Nanobody design against a GIY-YIG protein from Cafeteria roenbergensis virus

The target was a GIY-YIG domain-containing protein from Cafeteria roenbergensis virus, possibly a single domain of it. The site comprised a helix near the C-terminus, a neighboring strand and nearby loops. The binder was a 119-residue nanobody.

Target sequence: MNNYNLYLLTHTIHNRTYLGITNNLQRRIRQHNCEIKGGARYTSSFLLGGNWEYHFIKGKLTKSQALSYERTIKNMRRKGKGKTPVERRMYLIYKVCINLND

Starting nanobody: QVQLVESGGGLVQAGGSLRLSCAASGSISRFNVMGWYRQAPGKQRELVAAIIFGGTLEYADSVKGRFTISRDNAKNTVYLQMNSLKPGDTAVYYCNLREFRILGVEDYWGQGTQVTVSS

A model of the two together, with the target as the first chain:
Amino acid sequence: MNNYNLYLLTHTIHNRTYLGITNNLQRRIRQHNCEIKGGARYTSSFLLGGNWEYHFIKGKLTKSQALSYERTIKNMRRKGKGKTPVERRMYLIYKVCINLND
Amino acid sequence: QVQLVESGGGLVQAGGSLRLSCAASGSISRFNVMGWYRQAPGKQRELVAAIIFGGTLEYADSVKGRFTISRDNAKNTVYLQMNSLKPGDTAVYYCNLREFRILGVEDYWGQGTQVTVSS
Repeated sequence: MNNYNLYLLTHTIHNRTYLGITNNLQRRIRQHNCEIKGGARYTSSFLLGGNWEYHFIKGKLTKSQALSYERTIKNMRRKGKGKTPVERRMYLIYKVCINLND
Repeated sequence: QVQLVESGGGLVQAGGSLRLSCAASGSISRFNVMGWYRQAPGKQRELVAAIIFGGTLEYADSVKGRFTISRDNAKNTVYLQMNSLKPGDTAVYYCNLREFRILGVEDYWGQGTQVTVSS
């Protein structure tokens, strides 16, 4: 039951990020890059050149944990700190789901 | 492998100052989070100060305005300037560096340096 992942994507060309969850990392990145059906509306709009790639993955989550982390981080989007979208999103991931003693 | 060595601890009177140093055996530029933690006897290790993604600074409420974290990438060293020390600051202070990789976080800890603040 601990087969879910919280993940952050970055785009190879655009200064953009996407936060999501999945139980199948390989299938999900293909969906985001429109190689197979089932991608997200946001990520599908950025495929004129370049690709989405995993930047960070927190694995071994239950579905409930992954959903909770995703919702919490998305609700805090204006509270991110950092100079770039990646830094601001990673700050939130750090604050919400990374134990400093882990 | 990176090794971390803390220094600068010691015995100091309340109201005094100390500067802790954390010297790394290699480059610190690859670490996304750099911090100082402390542990008093019988207590859990707690965050004191950290430099987080992009240079954002974090401090425990109990040390805000008194402690300052900084780094010198050229010397591969992280510092903690501790001013206006109180007996409650007595603890072993540990340096921590973290690298966020695609899959997981790598953690490096020093062995600690004792800070004792007397009345």

All structures and effects described here are model predictions, unverified by experiment. Numbering runs sequentially along each chain rather than following an antibody scheme. Every mutation was made in the binder, and each step was compared with the baseline, the best design up to that point.

The first step was F100Y, in CDR3, where Phe100 lay against the target's Phe56, Met90, Tyr94 and Ile98. With this mutation in place, the binder was predicted to underperform the baseline by a wide margin. No reliable bound structure emerged. The added hydroxyl probably could not be accommodated among these largely nonpolar side chains.

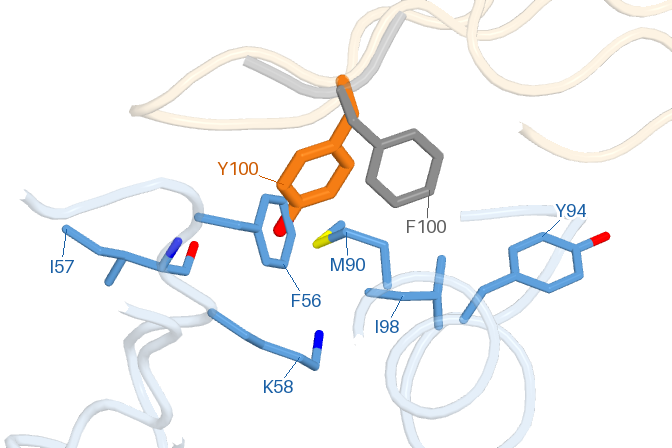
F100Y laid onto the earlier design's pose near target Phe56, Met90, Tyr94 and Ile98, with the old side chain gray, the new one orange and target residues blue. Here and below, any dashes link polar atoms that lie close in one sampled model; only those that persist from model to model count as bonds in the text.

V105L lengthened a CDR3 side chain that rested on the target's Phe56. It weakened predicted affinity. The leucine left Phe56 and only grazed target Ile98, while binder Ile52 lost target Tyr94, suggesting that the larger residue unsettled the fit.

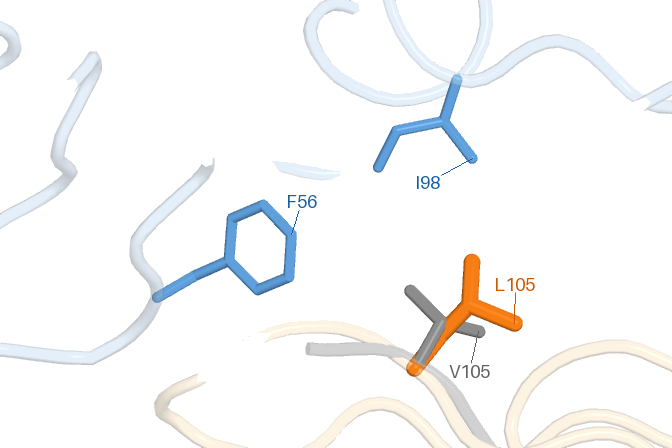
V105L with target Phe56 and Ile98.

D107N replaced a CDR3 aspartate that brushed the target's Asp102. Compared with the baseline, this binder showed a computed gain in affinity, and the mutation was kept. Asn107 hydrogen-bonded to the backbone of target Leu100, on which binder Trp109 now packed in place of Leu47. Binder Phe53 also reached target Tyr91, and binder Val105 reached target Ile98. Removing a negative charge beside another probably helped.

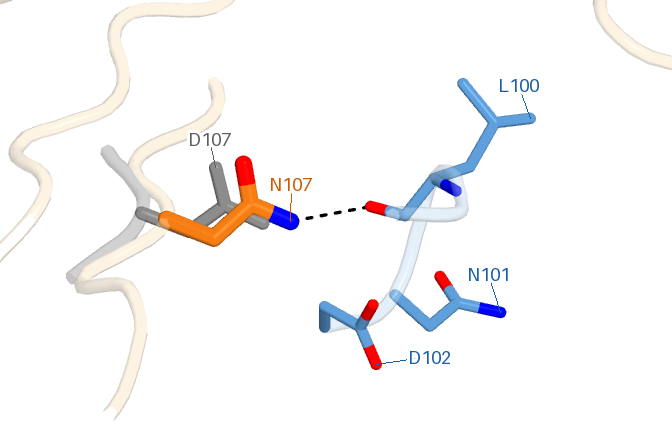
D107N with target Leu100, Asn101 and Asp102.

R98I+I102L changed two CDR3 residues. Arg98 had hydrogen-bonded to the backbone of target Asn99 and packed on target Leu100, while Ile102 had a backbone hydrogen bond with target Ile57. The pair's predicted affinity exceeded that of the baseline, and both were carried forward. The binder's new Ile98 packed on target Tyr94, and Leu102 kept the backbone bond while covering target Tyr54, His55 and Ile57. Binder Tyr37 gained a hydrogen bond to Tyr94, although the Asn107 bond and some packing by binder Phe53 and Trp109 disappeared. Broader nonpolar contact may explain the gain, but neither mutation was tested alone.

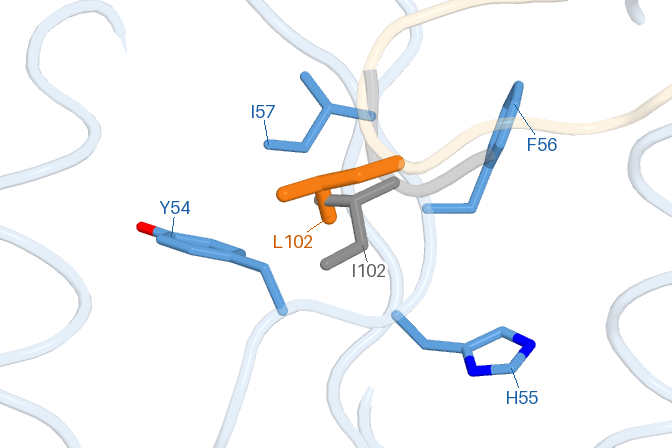
I102L with target Tyr54, His55, Phe56 and Ile57.

V33I+L103Y enlarged CDR1's Val33, which touched target Tyr94, and CDR3's Leu103, which touched target Ile57. The combination was predicted to leave a poorer binder than the baseline. Both new residues kept those partners and binder Trp109 regained target Leu100, but binder Ile52 lost Tyr94. This step could not separate the two mutations' effects.

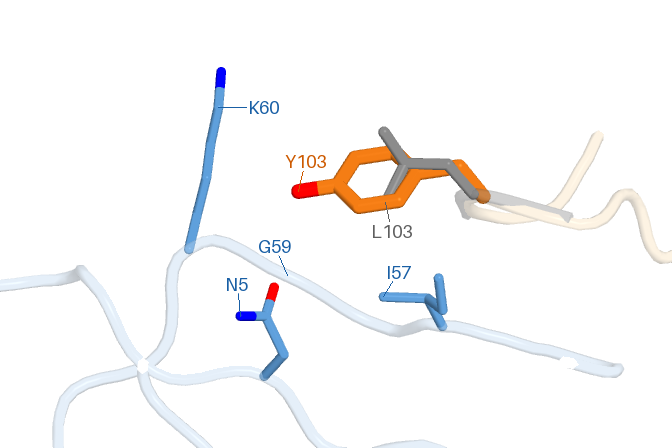
L103Y with target Asn5, Ile57, Gly59 and Lys60.

G55E added a side chain at a CDR2 glycine with no steady target contact. With it, the modelled binder underperformed the baseline. Glu55 formed a salt bridge with target Lys83, but binder Phe100 lost target Phe56. A peripheral charge pair apparently did not repay the disturbed packing, and the loop may also have needed glycine's flexibility.

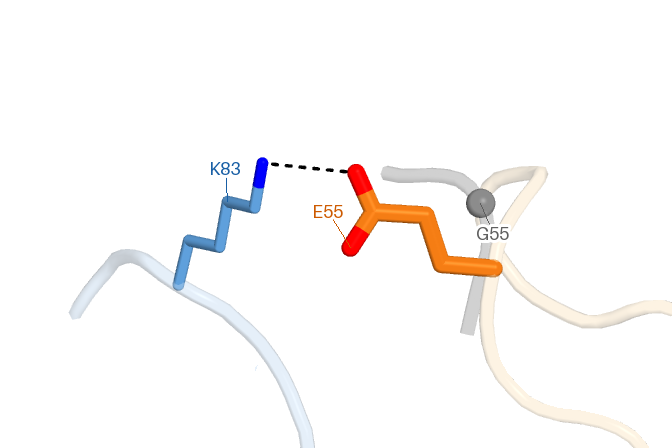
G55E with target Lys83.

F53L removed a CDR2 ring that lay on the target helix at Glu87, Met90 and Tyr91. Predicted affinity fell. Leucine held Met90 and Tyr91 but not Glu87. Binder Tyr37 and Ile98 also lost target Tyr94, and binder Phe100 lost target Ile98. The ring's shape may have helped seat the whole binder.

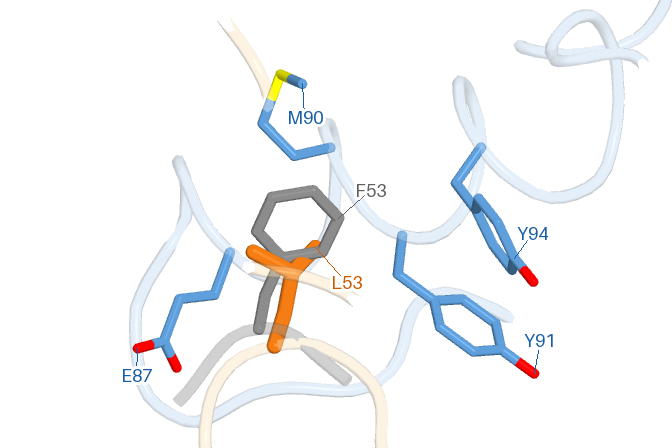
F53L with target Glu87, Met90, Tyr91 and Tyr94.

V33M put a long, flexible side chain where valine met target Tyr94. Relative to the baseline, the variant showed a large loss of computed affinity. Methionine still touched Tyr94, but binder Ile52 no longer did, and binder Phe100 lost target Ile98. The extra length probably pushed neighboring contacts apart.

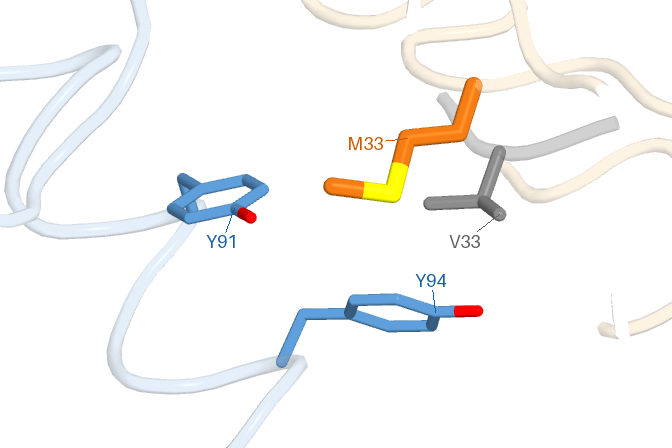
V33M with target Tyr91 and Tyr94.

V33I, now alone, added one carbon to the same valine beside target Tyr94. Its predicted affinity trailed the baseline's by far. Isoleucine kept Tyr94 and binder Trp109 gained target Leu100, but binder Ile52 again lost Tyr94, and binder Thr56 lost target Lys81. Position 33 seemed to have no room beyond valine. V33I could therefore account for the earlier pair's loss, which L103Y may even have softened.

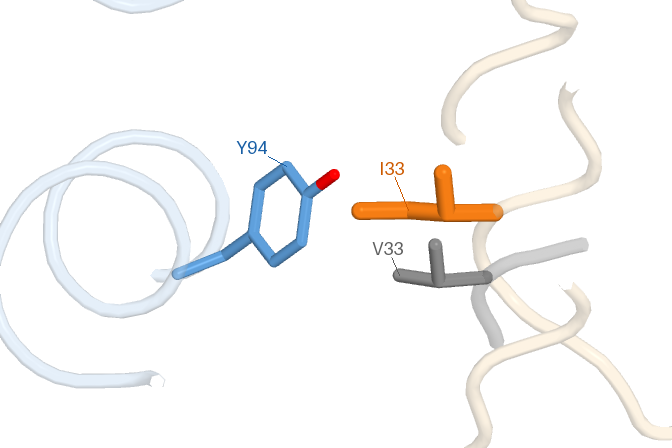
V33I with target Tyr94.

F53Y added a hydroxyl to the ring that contacted target Glu87, Met90 and Tyr91. It was predicted to make a much poorer binder than the baseline. Tyrosine retained Glu87 and Met90 but lost Tyr91. Taken with the leucine result, this suggested a preference for an unsubstituted ring, although the modest contact change did not explain so large a drop.

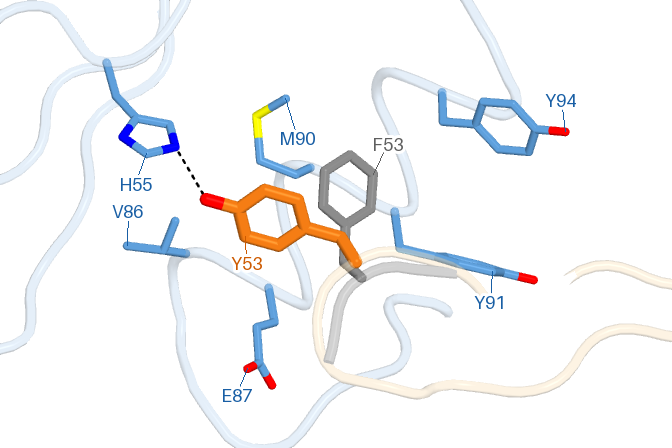
F53Y with target His55, Val86, Glu87, Met90, Tyr91 and Tyr94.

F100L placed a smaller, aliphatic residue in the pocket formed by target Phe56, Met90, Tyr94 and Ile98. The resulting binder was expected to fall far short of the baseline. Leucine missed Tyr94, as did binder Ile98, and binder Gly104 lost its backbone hydrogen bond with target Ile57. New contacts from binder Phe53 to Tyr94 and from binder Leu102 to Phe56 did not compensate. Leucine probably underfilled the pocket.

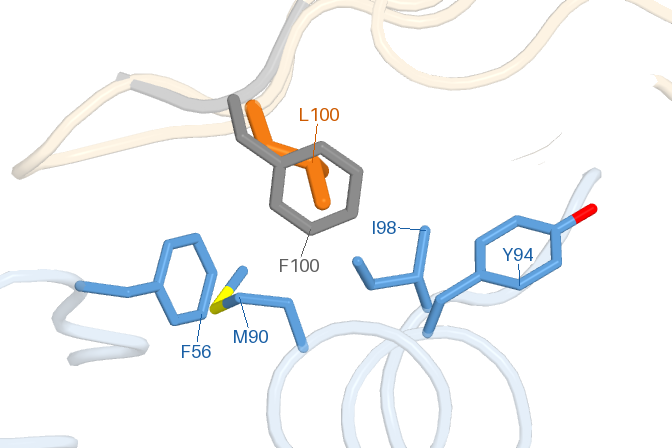
F100L with target Phe56, Met90, Tyr94 and Ile98.

E99L replaced a CDR3 glutamate that had no lasting contact with the target. It improved predicted affinity and joined the baseline. Leu99 made no steady contact either, but in CDR1, Arg30 gained a salt bridge with target Glu87, and Phe31 packed on target His55 and Val86. Binder Tyr37 lost its bond to target Tyr94, and binder Phe53 left Glu87. The benefit was presumably indirect, perhaps through a change in how the loops sat together.

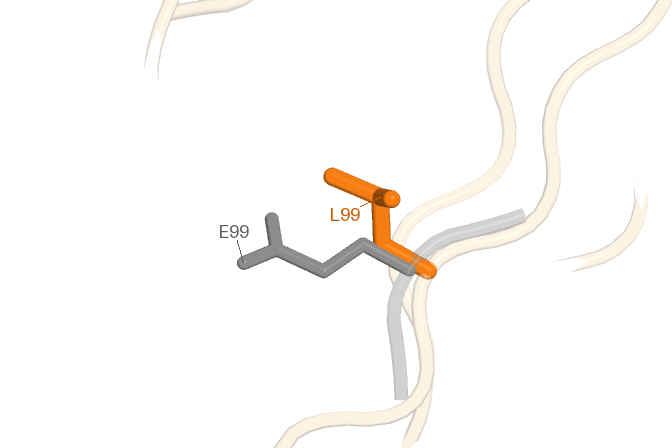
E99L, with no target residue close enough to be drawn.

N96H altered an asparagine at the base of CDR3 that only skimmed target Leu100. The variant showed essentially no change in predicted affinity, and the baseline stood. Histidine found no steady partner, and binder Ile98 lost target Leu100. These marginal contacts seemed to matter little.

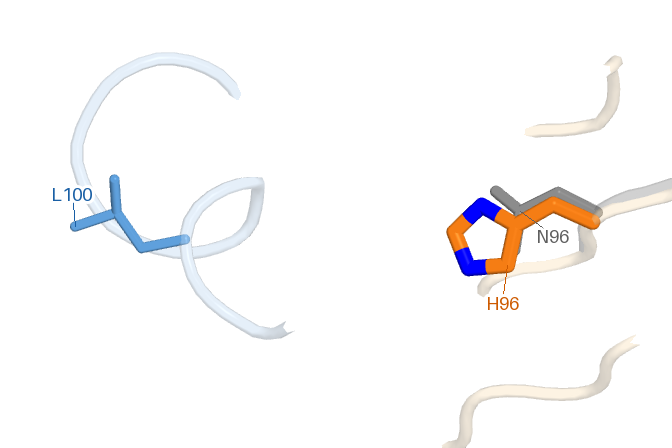
N96H with target Leu100.

I52R+F53Y changed adjacent CDR2 residues, of which Ile52 packed on target Tyr91 and Tyr94, and Phe53 on target Met90 and Tyr91. The pair's computed affinity lay far below the baseline's. The complex could not be modelled with confidence. A long, charged arginine plausibly suited this aromatic surface poorly, but F53Y had already been costly alone, so the arginine's share was unknown.

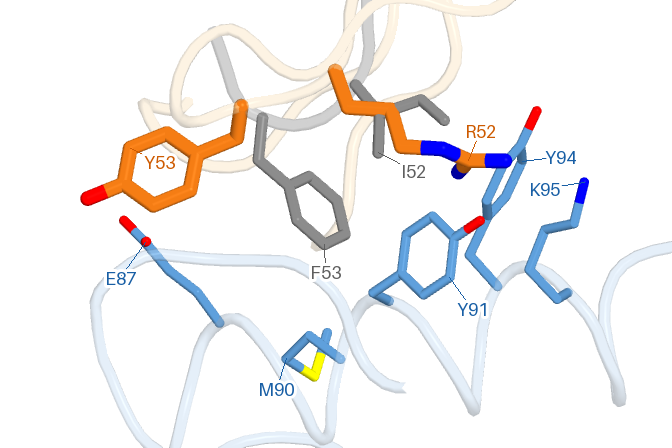
I52R+F53Y laid onto the earlier design's pose, with target Glu87, Met90, Tyr91, Tyr94 and Lys95.

L102D+V105S made two CDR3 side chains polar. Leu102 had covered target Tyr54, His55 and Ile57, and Val105 had packed on target Phe56 and Ile98. Together the mutations were predicted to give a weaker binder than the baseline. Asp102 in the binder kept only the backbone bond with Ile57, and Ser105 made just glancing contact with valine's former partners, although binder Ile98 gained target Ile98. Lost hydrophobic packing was the likely cause, with neither mutation isolated.

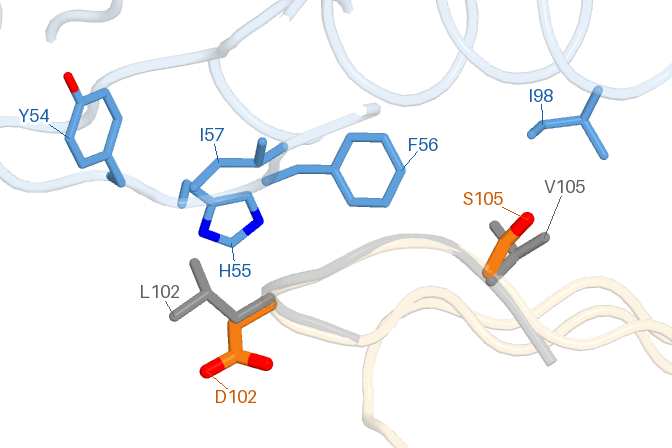
L102D+V105S with target Tyr54, His55, Phe56, Ile57 and Ile98.

F100W enlarged the ring seated among target Phe56, Met90, Tyr94 and Ile98. With tryptophan there, the binder was predicted to underperform the baseline severely. The same partners remained, so contacts alone did not explain the loss. Alongside the tyrosine and leucine results, it suggested a pocket closely matched to phenylalanine.

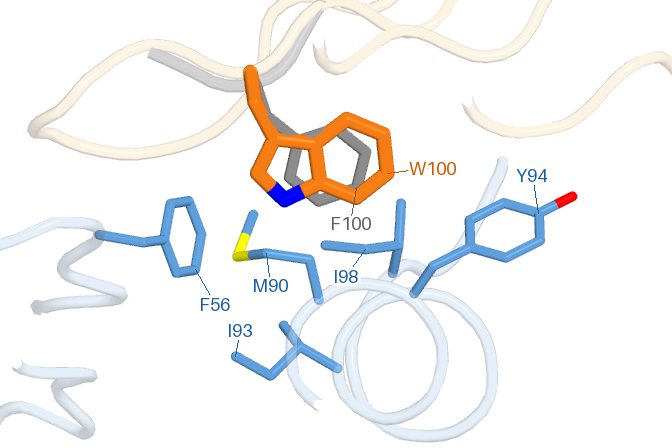
F100W with target Phe56, Met90, Ile93, Tyr94 and Ile98.

The best design overall carried R98I+E99L+I102L+D107N. It was predicted to bind far better than the starting nanobody, and its interface was modelled with confidence.

Final nanobody: QVQLVESGGGLVQAGGSLRLSCAASGSISRFNVMGWYRQAPGKQRELVAAIIFGGTLEYADSVKGRFTISRDNAKNTVYLQMNSLKPGDTAVYYCNLILFRLLGVENYWGQGTQVTVSS

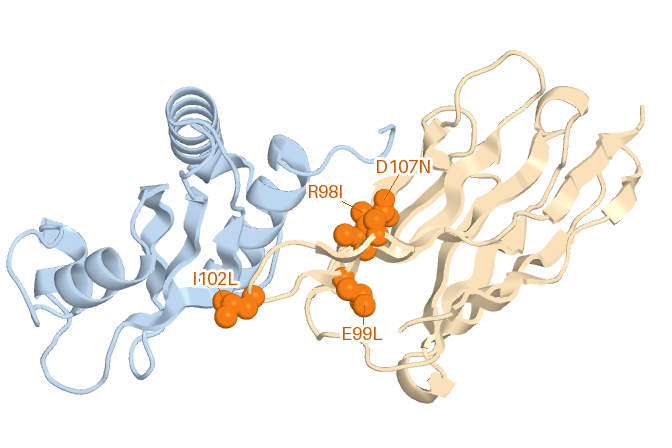
The final complex, with the target pale blue, the binder pale orange and side chains that differ from the start shown as orange spheres.

For this target, the predictions favored closely fitted hydrophobic packing across the helix and strand. The binder's most sensitive positions were Phe100, in the pocket of target Phe56, Met90, Tyr94 and Ile98; Phe53, on target Met90 and Tyr91; and the small Val33, on target Tyr94 alongside binder Ile52. Along the strand, the favored arrangement had binder Leu102 and Gly104 hydrogen-bonding through their backbones to target Ile57, with nonpolar side chains at 102 and a compact valine at 105. Binder Ile98, introduced together with Leu102, covered target Tyr94 and Leu100.

The preferred design also had uncharged residues at binder positions 99 and 107, and salt bridges from binder Arg30 to target Glu87 and from binder Glu58 to target Lys95. The predictions argued against enlarging binder residues 33 or 105, replacing Phe53 or Phe100 even with close relatives, making 102 and 105 polar together, or trading Gly55 for a peripheral salt bridge.